# Shaping a minibinder to the surface of MsrB

The surface this binder covers on bacterial peptide methionine sulfoxide reductase MsrB is made of several loops and a few strand residues. It mixes aromatic and charged side chains with accessible backbone. The binder is a helical protein of 90 residues.

Target sequence: MTDVKKTDAEWREELTPEQYAVCRCGGTEAPFTGEYWDTKTPGTYHCAGCGAPLFSSDTKYESGSGWPSFWDAIDENAVAEKTDTSHGMVRTEILCAKCDSHLGHVFPDGPQPTGFRYCTNSASLKLEPHDK

Starting binder sequence: GPEELVDEFYDRMAAKGAEIIRNSDPEEAEEEILELMEKVREGRPEARAFFEETGDPAFLEYFDRKFIGVEFTFYQLLDVILDERKEENQ

Here is the predicted structure of the unmutated complex.
Amino acid sequence: MTDVKKTDAEWREELTPEQYAVCRCGGTEAPFTGEYWDTKTPGTYHCAGCGAPLFSSDTKYESGSGWPSFWDAIDENAVAEKTDTSHGMVRTEILCAKCDSHLGHVFPDGPQPTGFRYCTNSASLKLEPHDK
Amino acid sequence: GPEELVDEFYDRMAAKGAEIIRNSDPEEAEEEILELMEKVREGRPEARAFFEETGDPAFLEYFDRKFIGVEFTFYQLLDVILDERKEENQ
């Protein structure tokens, strides 16, 4: 149960088909095609589904993977984790803690200080640039 | 330096995976990704031995961690392919 309550019809109306496929259906965008895989603009990345803040540009880095990558979430309560055993491998799915939208996965191949790589889909994110 | 060689390997594998997704039908792409994963795994002992000759335990740890990252990238590519196959079957 999440804090955000929307019907499937409301999600489909408010999200683009690509956003819906990723956020609500757990899809993965092709590498090097999303809006944010190579973005360096300072700002806050919000959940495309509910607008909750998820990642700061301060933790974004170039992973070489083709997906937006962060070495930490914006705070300890922003991102929920769930075990994923698809493809016969144990991975950790990451979701927006507020609305349960699929974000991607977190992996242990990231840089210091955390050692983690939050590997996300651009379709799950909306960048709010910092002008200030 | 040695980290640069490992990063170039990672970048090459990510680029190859993206090329496979762009250029192959989902069924062919899945087969190609699985073959590439197997070849990468088969090549790991020789590559690891090369970097072991540097004598630096921290670099070997870097190699091992980045290699695991390559494998995770392949699983992400399989996710992409799975989504494409679902779209085709609808």
């Amino acid at each position: 149960m999440t804090d955000v309550k929307k019907t499937d019809a409301e999600w489909r109306e408010e999200l683009t088909p690509e956003q819906y496929a990723v956020c609500r259906c757990g899809g993965t965008e092709a590498p090097f095609t999303g809006e944010y895989w190579d973005t360096k603009t300072p700002g806050t990345y919000h959940c495309a589904g509910c607008g909750a803040p998820l990642f700061s540009s301060d933790t974004k880095y170039e992973s070489g993977s083709g997906w937006p990558s962060f070495w930490d979430a914006i705070d300890e309560n922003a991102v929920a984790e769930k075990t994923d055993t698809s493809h016969g491998m144990v991975r950790t799915e990451i979701l927006c803690a507020k609305c349960d939208s699929h974000l991607g996965h977190v992996f242990p191949d990231g840089p210091q200080p955390t050692g983690f790589r939050y590997c996300t889909n651009s379709a799950s994110l909306k960048l709010e640039p910092h002008d200030k | 330096g040695p980290e640069e060689l490992v990063d170039e390997f990672y970048d090459r594998m990510a680029a190859k995976g993206a090329e496979i997704i762009r250029n192959s039908d989902p069924e062919e792409a899945e087969e190609e990704i699985l073959e590439l994963m197997e070849k990468v795994r088969e090549g790991r002992p020789e590559a690891r031995a090369f970097f072991e000759e540097t004598g630096d335990p921290a670099f070997l740890e870097y190699f091992d961690r980045k290699f695991i990252g390559v494998e995770f990238t392949f699983y992400q590519l399989l996710d992409v392919i799975l989504d494409e196959r679902k779209e085709e079957n609808q």

Binder helix 1 lies against the target's Phe32, Gly64 and Ser65. Helix 3 reaches from the target's Asp109, across Phe107, Trp67, Arg91 and His87, to Thr28 and Gly27.

All structures and binding changes here are computed predictions, with no laboratory measurement behind them. Each variant is made from the working design, the best sequence so far, and compared with it.

## The Pro31 loop and the Asp109 loop

The first variant changes the binder's Ala15 to Arg and Leu77 to Val. It outperforms the start in silico and becomes the working design. In helix 1, Arg15 reaches the target's Phe32, which alanine did not. In helix 3, Leu77 rested against the target's Pro31 and Trp67, whereas the shorter valine only grazes Trp67, and binder Ile21 now meets Pro31. Arginine's long side chain can lie along an aromatic ring, but either mutation could be responsible for the gain.

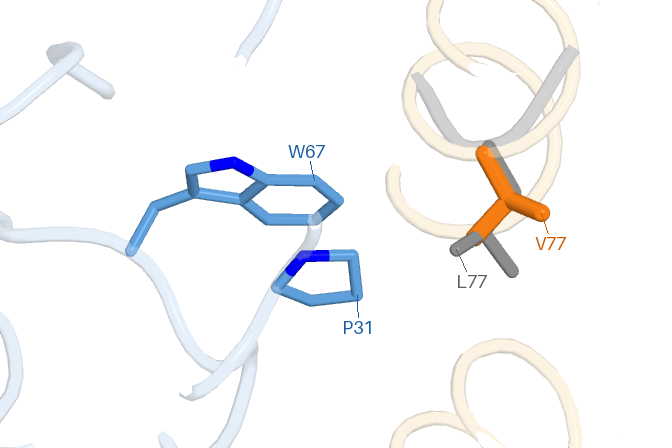
Binder Leu77 to Val beside target Pro31 and Trp67, with the old side chain gray, the new one orange and target residues blue. Here and below, any dashes link polar atoms that lie close in one sampled model; the description keeps to bonds found in a majority of the models.

Changing binder Phe72 to Asn, in helix 3, gives a variant that ranks better and is carried forward. The phenylalanine lay against the target's Met89, Phe107 and Pro108. Asparagine keeps only Phe107 of these but adds a hydrogen bond to target Asp109, while binder Thr73 settles against target Ser65. A small amide probably suits this spot because it can pair with the carboxylate beside the hydrophobic patch.

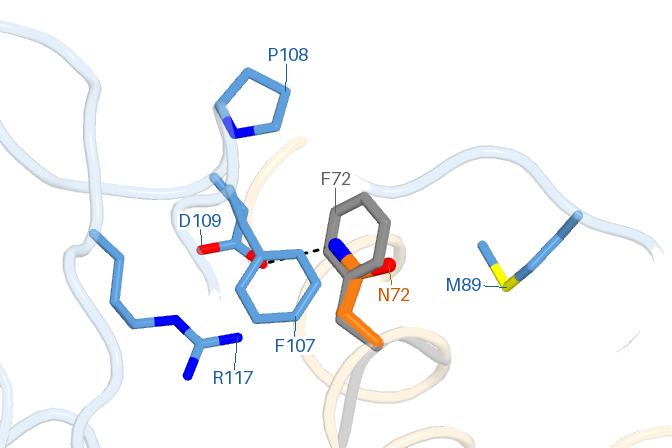
Binder Phe72 to Asn, with target Met89, Phe107, Pro108 and Asp109.

With Ala14 to Gly, Ala18 to Pro and Arg65 to Glu, the binder ranks far worse, and all three are dropped. Gly14 keeps only faint contact with target Phe32 and none with Ser65. Pro18 touches target Pro31 as well as Phe32, but binder Arg15 leaves that ring. In helix 3, Arg65 lay along target Asp109 and Gly110 and hydrogen-bonded to the Gly110 backbone, whereas glutamate merely brushes Asp109. Each mutation is suspect: glycine and proline tend to destabilize helices, and glutamate brings like charges together.

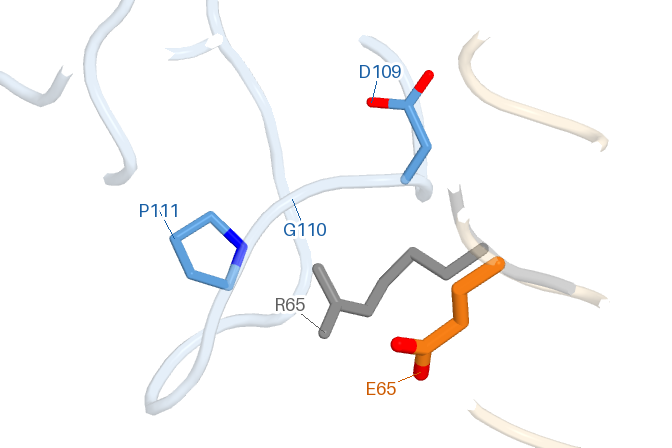
Binder Arg65 to Glu, with target Asp109, Gly110 and Pro111.

Next come the binder mutations Ile21 to Leu, Phe50 to Ile and Tyr62 to His, which leave the ranking about level and are not kept. Leucine covers target Pro31 as isoleucine did. Positions 50 in helix 2 and 62 in helix 3 have no lasting contact with MsrB before or after. Binder Arg65 loses its backbone hydrogen bond and Thr73 leaves target Ser65, at no evident net cost.

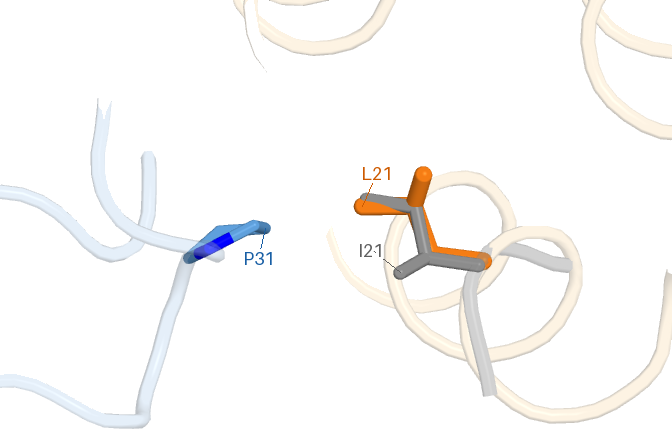
Binder Ile21 to Leu next to target Pro31.

## Helix 3 across Trp67, Phe107 and Asp109

A variant combining Tyr10 to His, Arg65 to Tyr and Gln76 to Phe underperforms in silico and is set aside. Binder His10 trades tyrosine's packing against target Gly64 and Ser65 for a hydrogen bond to the Ser63 backbone. Binder Tyr65 loses the bond to target Gly110 and only skims Pro108 and Asp109. At binder position 76, glutamine touched target Trp67 and Phe107, and phenylalanine extends this to Thr28, Gly104, His105 and Cys119. Broader contact at one position does not ensure a better design.

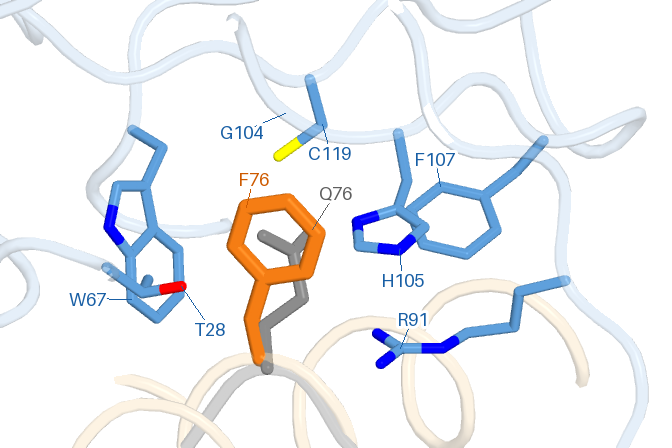
Binder Gln76 to Phe among target Thr28, Trp67, His105, Phe107 and Cys119.

Pairing Arg65 to Tyr with Lys66 to Asn also ranks worse, so the working design stands. Binder Tyr65 again sits loosely by target Pro108 and Asp109, without the bond to Gly110. Asn66 gives up lysine's slight touch on target Ser63. The recurring loss of arginine suggests that this acidic loop prefers a long, positive side chain, although position 65 is never changed alone.

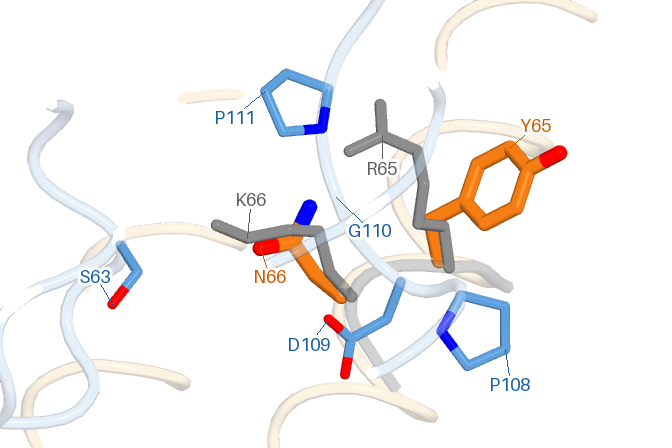
Binder Arg65 to Tyr and Lys66 to Asn, with target Ser63, Pro108, Asp109 and Gly110.

Mutating the binder's Ala14 to Phe, Asn72 to Phe and Tyr75 to Asn produces a variant that ranks far worse and is discarded. The binder adopts a different pose. Phe14 has none of alanine's contacts with target Phe32 and Ser65, and Asn75 has none of tyrosine's with His87, Met89 and Arg91. Phe72 leaves target Phe107 and Asp109 for Glu18, Ala21, Val22, Gly27 and Thr28. The starting design held its pose with Phe72, so the other two mutations probably contribute to the shift.

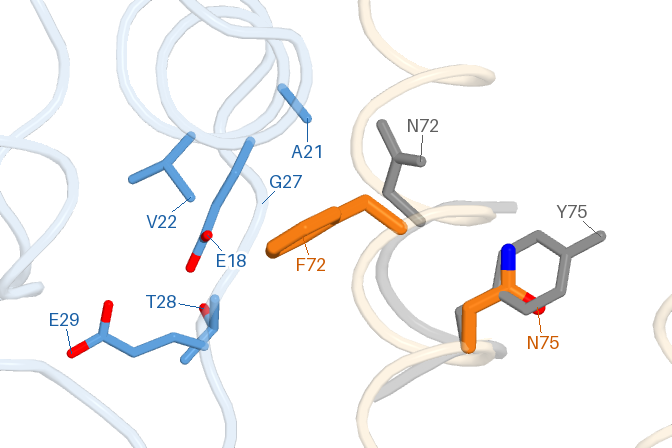
Binder Asn72 to Phe and Tyr75 to Asn, with the old binder laid onto the new pose and target Glu18, Ala21, Val22, Gly27 and Thr28 drawn.

## Helix 1 against Phe32

On its own, binder Ala18 to Tyr ranks about the same and is not adopted. Alanine touches only target Phe32, while tyrosine spreads over Pro31 and Thr33 too. There appears to be room for a ring here, but no predicted reward for it.

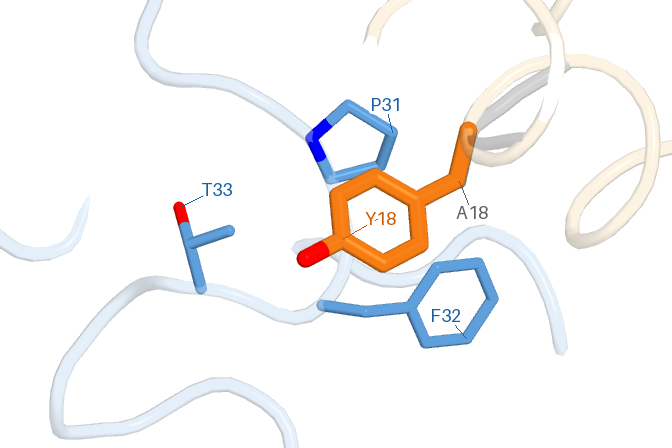
Binder Ala18 to Tyr, with target Pro31, Phe32 and Thr33.

Binder Ala14 to Tyr, together with Asp83 to Glu, underperforms by a wide margin in silico, and neither is kept. Tyr14 adds target Gly64 to alanine's contacts with Phe32 and Ser65, but binder Tyr10 loses Ser65, perhaps through crowding. Near the end of helix 3, Asp83 hydrogen-bonded to the target's Thr28 backbone, and the longer glutamate finds no stable partner. Binder Thr73 gains contact with target Trp67 and a hydrogen bond to Arg117, without rescuing the variant. Either mutation could account for the drop.

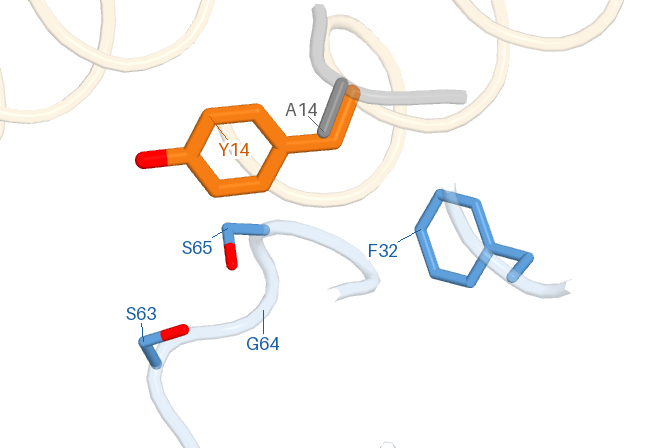
Binder Ala14 to Tyr, with target Phe32, Ser63, Gly64 and Ser65.

## Ser65, Trp67 and their neighbors

Binder Thr73 to Ile makes no clear difference to the ranking, and threonine stays. Both branched side chains rest against target Ser65, so a more hydrophobic residue seems to offer little at this point on helix 3.

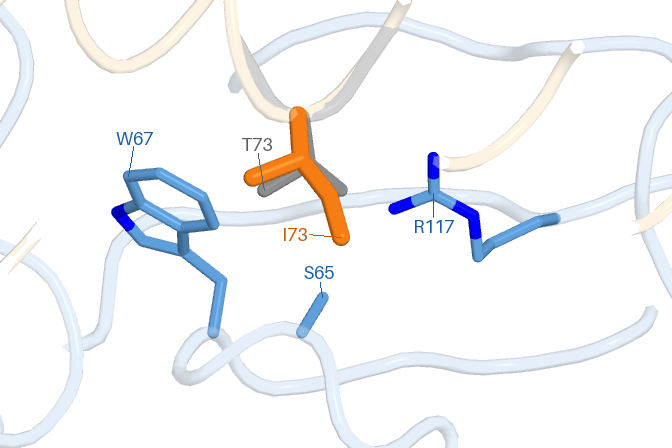
Binder Thr73 to Ile, with target Ser65, Trp67 and Arg117.

The combination of Glu46 to Lys, Thr73 to Asp and Leu82 to Asp outperforms the working design in silico and replaces it. Binder Asp73 keeps threonine's contact with target Ser65, adds Trp67 and forms a salt bridge with Arg117. Position 46, in helix 2, stays clear of MsrB. Asp82 largely gives up leucine's contact with target His87, which binder Leu78 now touches, and binder Lys66 gains a hydrogen bond to the target's Ser63 backbone. The new charge pair is the likeliest explanation, though no variant isolates it.

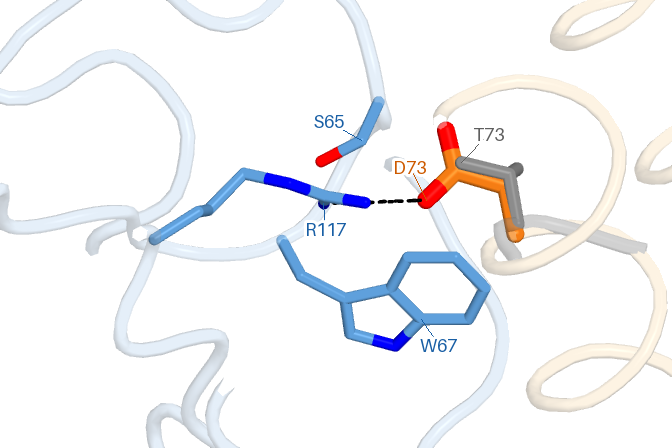
Binder Thr73 to Asp, with target Ser65, Trp67 and Arg117.

Changing Val40 to Thr and Gln76 to Leu leaves the binder ranked much as before, and both are passed over. Position 40 in helix 2 contacts no target residue in either form. Gln76 in this design hydrogen-bonds to target Arg91 and His105 while touching Trp67 and Phe107. Leucine cannot make those bonds, but it nestles against Trp67, His105 and Phe107, which may compensate.

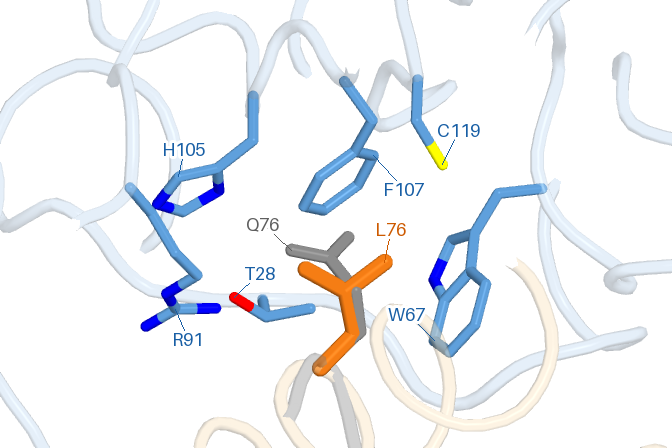
Binder Gln76 to Leu, with target Trp67, Arg91, His105 and Phe107.

## Around the rim and the center

The ranking also holds steady with binder Arg15 to Gln and Asp82 to Glu, which are not retained. Gln15 makes only glancing contact with target Phe32, Glu82 loses aspartate's faint touch on His87, and binder Asp83 slips away from target Gly27. These peripheral contacts seem dispensable, a reason for caution in crediting Arg15 with the earlier gain.

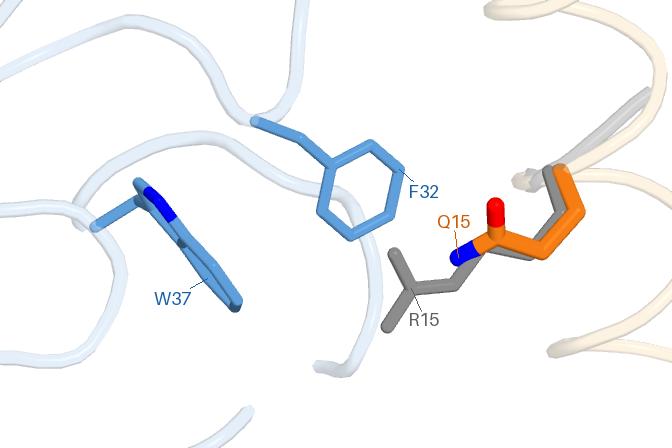
Binder Arg15 to Gln, with target Phe32 and Trp37.

In helix 1, Met13 to Gln with Ile21 to Leu performs on a par in silico, leaving the working design unchanged. Neither residue at binder position 13 engages MsrB, and leucine again substitutes for isoleucine against target Pro31. Hydrogen bonds from binder Lys66 to target Ser63 and from binder Gln76 to target Arg91 disappear without an apparent penalty.

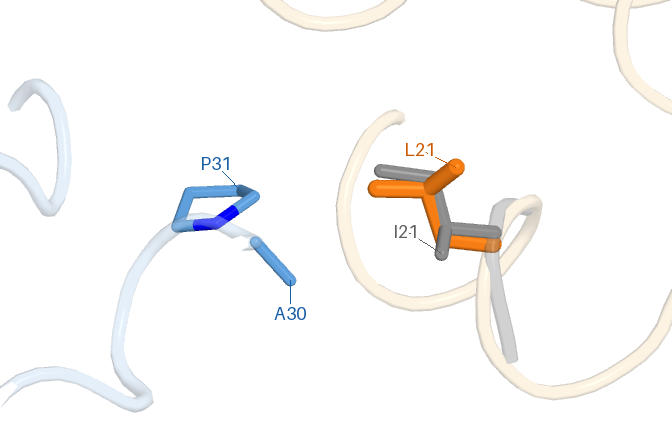
Binder Ile21 to Leu, with target Ala30 and Pro31.

Tested alone, binder Gln76 to Leu neither outperforms nor underperforms in silico, and glutamine remains. Hydrogen bonds to target Arg91 and His105 again give way to nonpolar contact with His105, alongside Trp67 and Phe107. This partly aromatic, partly polar site appears to accept either chemistry.

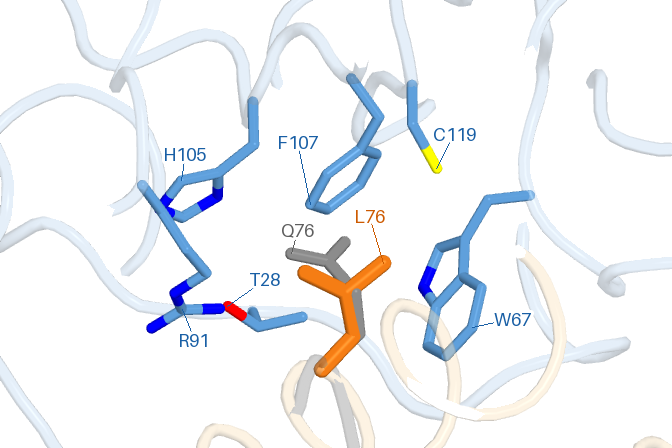
Binder Gln76 to Leu, with target Thr28, Trp67, Arg91, His105 and Phe107.

A variant with binder Asp11 to Asn and Arg41 to Val ranks about even and is left behind. Asn11 in helix 1 just reaches target Gly64, where aspartate had no regular contact, and position 41 in helix 2 stays off the target. The interface hardly changes.

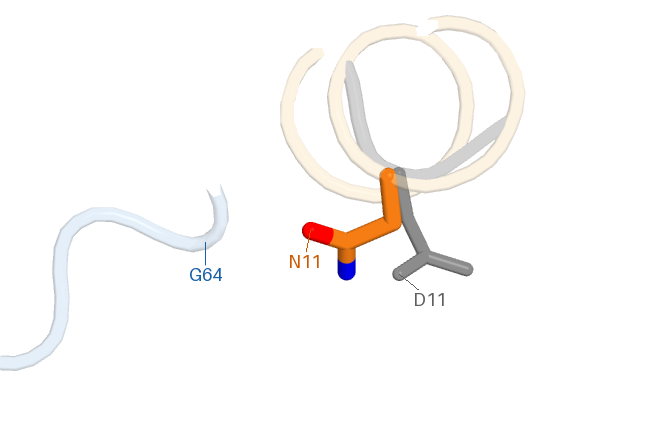
Binder Asp11 to Asn near target Gly64.

Swapping binder Lys66 to Arg has no appreciable effect on the ranking, so lysine is kept. Both long, positive side chains hydrogen-bond from helix 3 to the target's Ser63 backbone, which probably makes them interchangeable.

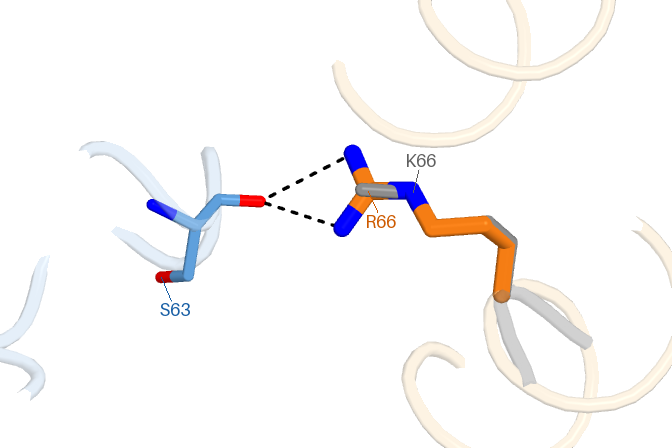
Binder Lys66 to Arg beside target Ser63.

Binder Leu5 to Glu ranks much the same as the working design and is not taken up. Neither side chain at this early position in helix 1 contacts the target, consistent with the lack of effect.

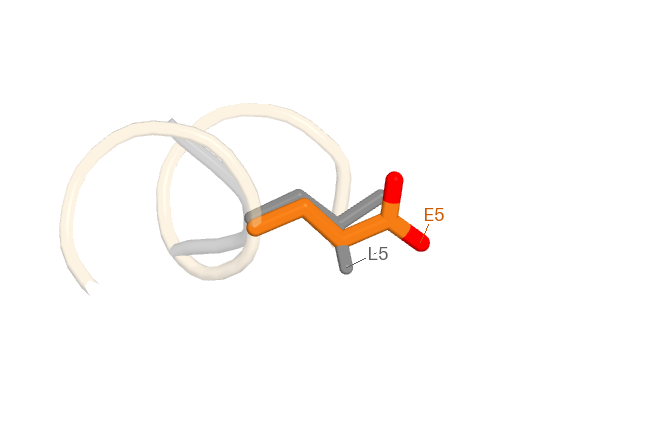
Binder Leu5 to Glu, with no target residue close enough to be drawn.

## The interface as a whole

The best design carries Ala15 to Arg, Glu46 to Lys, Phe72 to Asn, Thr73 to Asp, Leu77 to Val and Leu82 to Asp. It ranks far better than the start, and its interface is predicted with confidence.

Final binder sequence: GPEELVDEFYDRMARKGAEIIRNSDPEEAEEEILELMEKVREGRPKARAFFEETGDPAFLEYFDRKFIGVENDFYQVLDVIDDERKEENQ

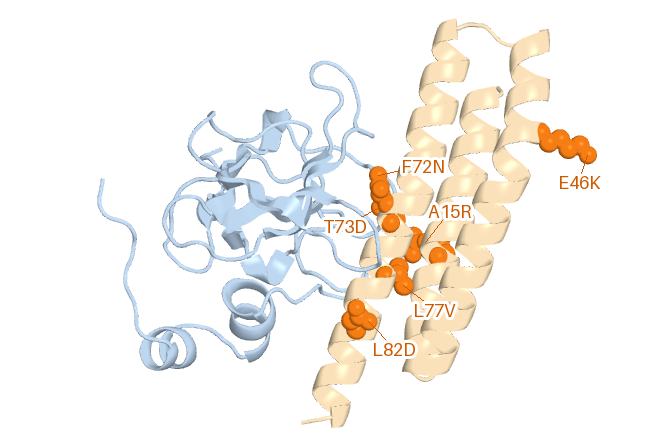
The whole final complex, with the target pale blue, the binder pale orange and side chains that differ from the start as orange spheres.

The predictions favor a helix 3 whose polar side chains match the target's charges. Binder Asn72, bonding to target Asp109, has the most direct support. Binder Arg65 along target Asp109 and Gly110, and binder Asp73 opposite target Arg117, are supported by variants with several mutations. Farther along, binder Tyr75 covers target His87, Met89 and Arg91, and binder Asp83 bonds to the target's Thr28 backbone. Binder Asp79, paired with target Arg91 and His87, and Val80, against target Thr28 and Ala30, also carry the modelled interface but are never varied.

On helix 1, the predictions favor keeping Tyr10 against target Gly64 and Ser65 and a small Ala14 against target Phe32. The binder tolerates Ala or Tyr at 18, Ile or Leu at 21, Lys or Arg at 66, and Gln or Leu at 76.

Phenylalanine at binder position 72 is disfavored. So, with the caveat that these come only in combinations, are glycine or an aromatic ring at 14, proline at 18, glutamate or tyrosine at 65, asparagine at 75 and glutamate at 83. On this surface, a well-placed polar partner tends to do more for predicted binding than added bulk.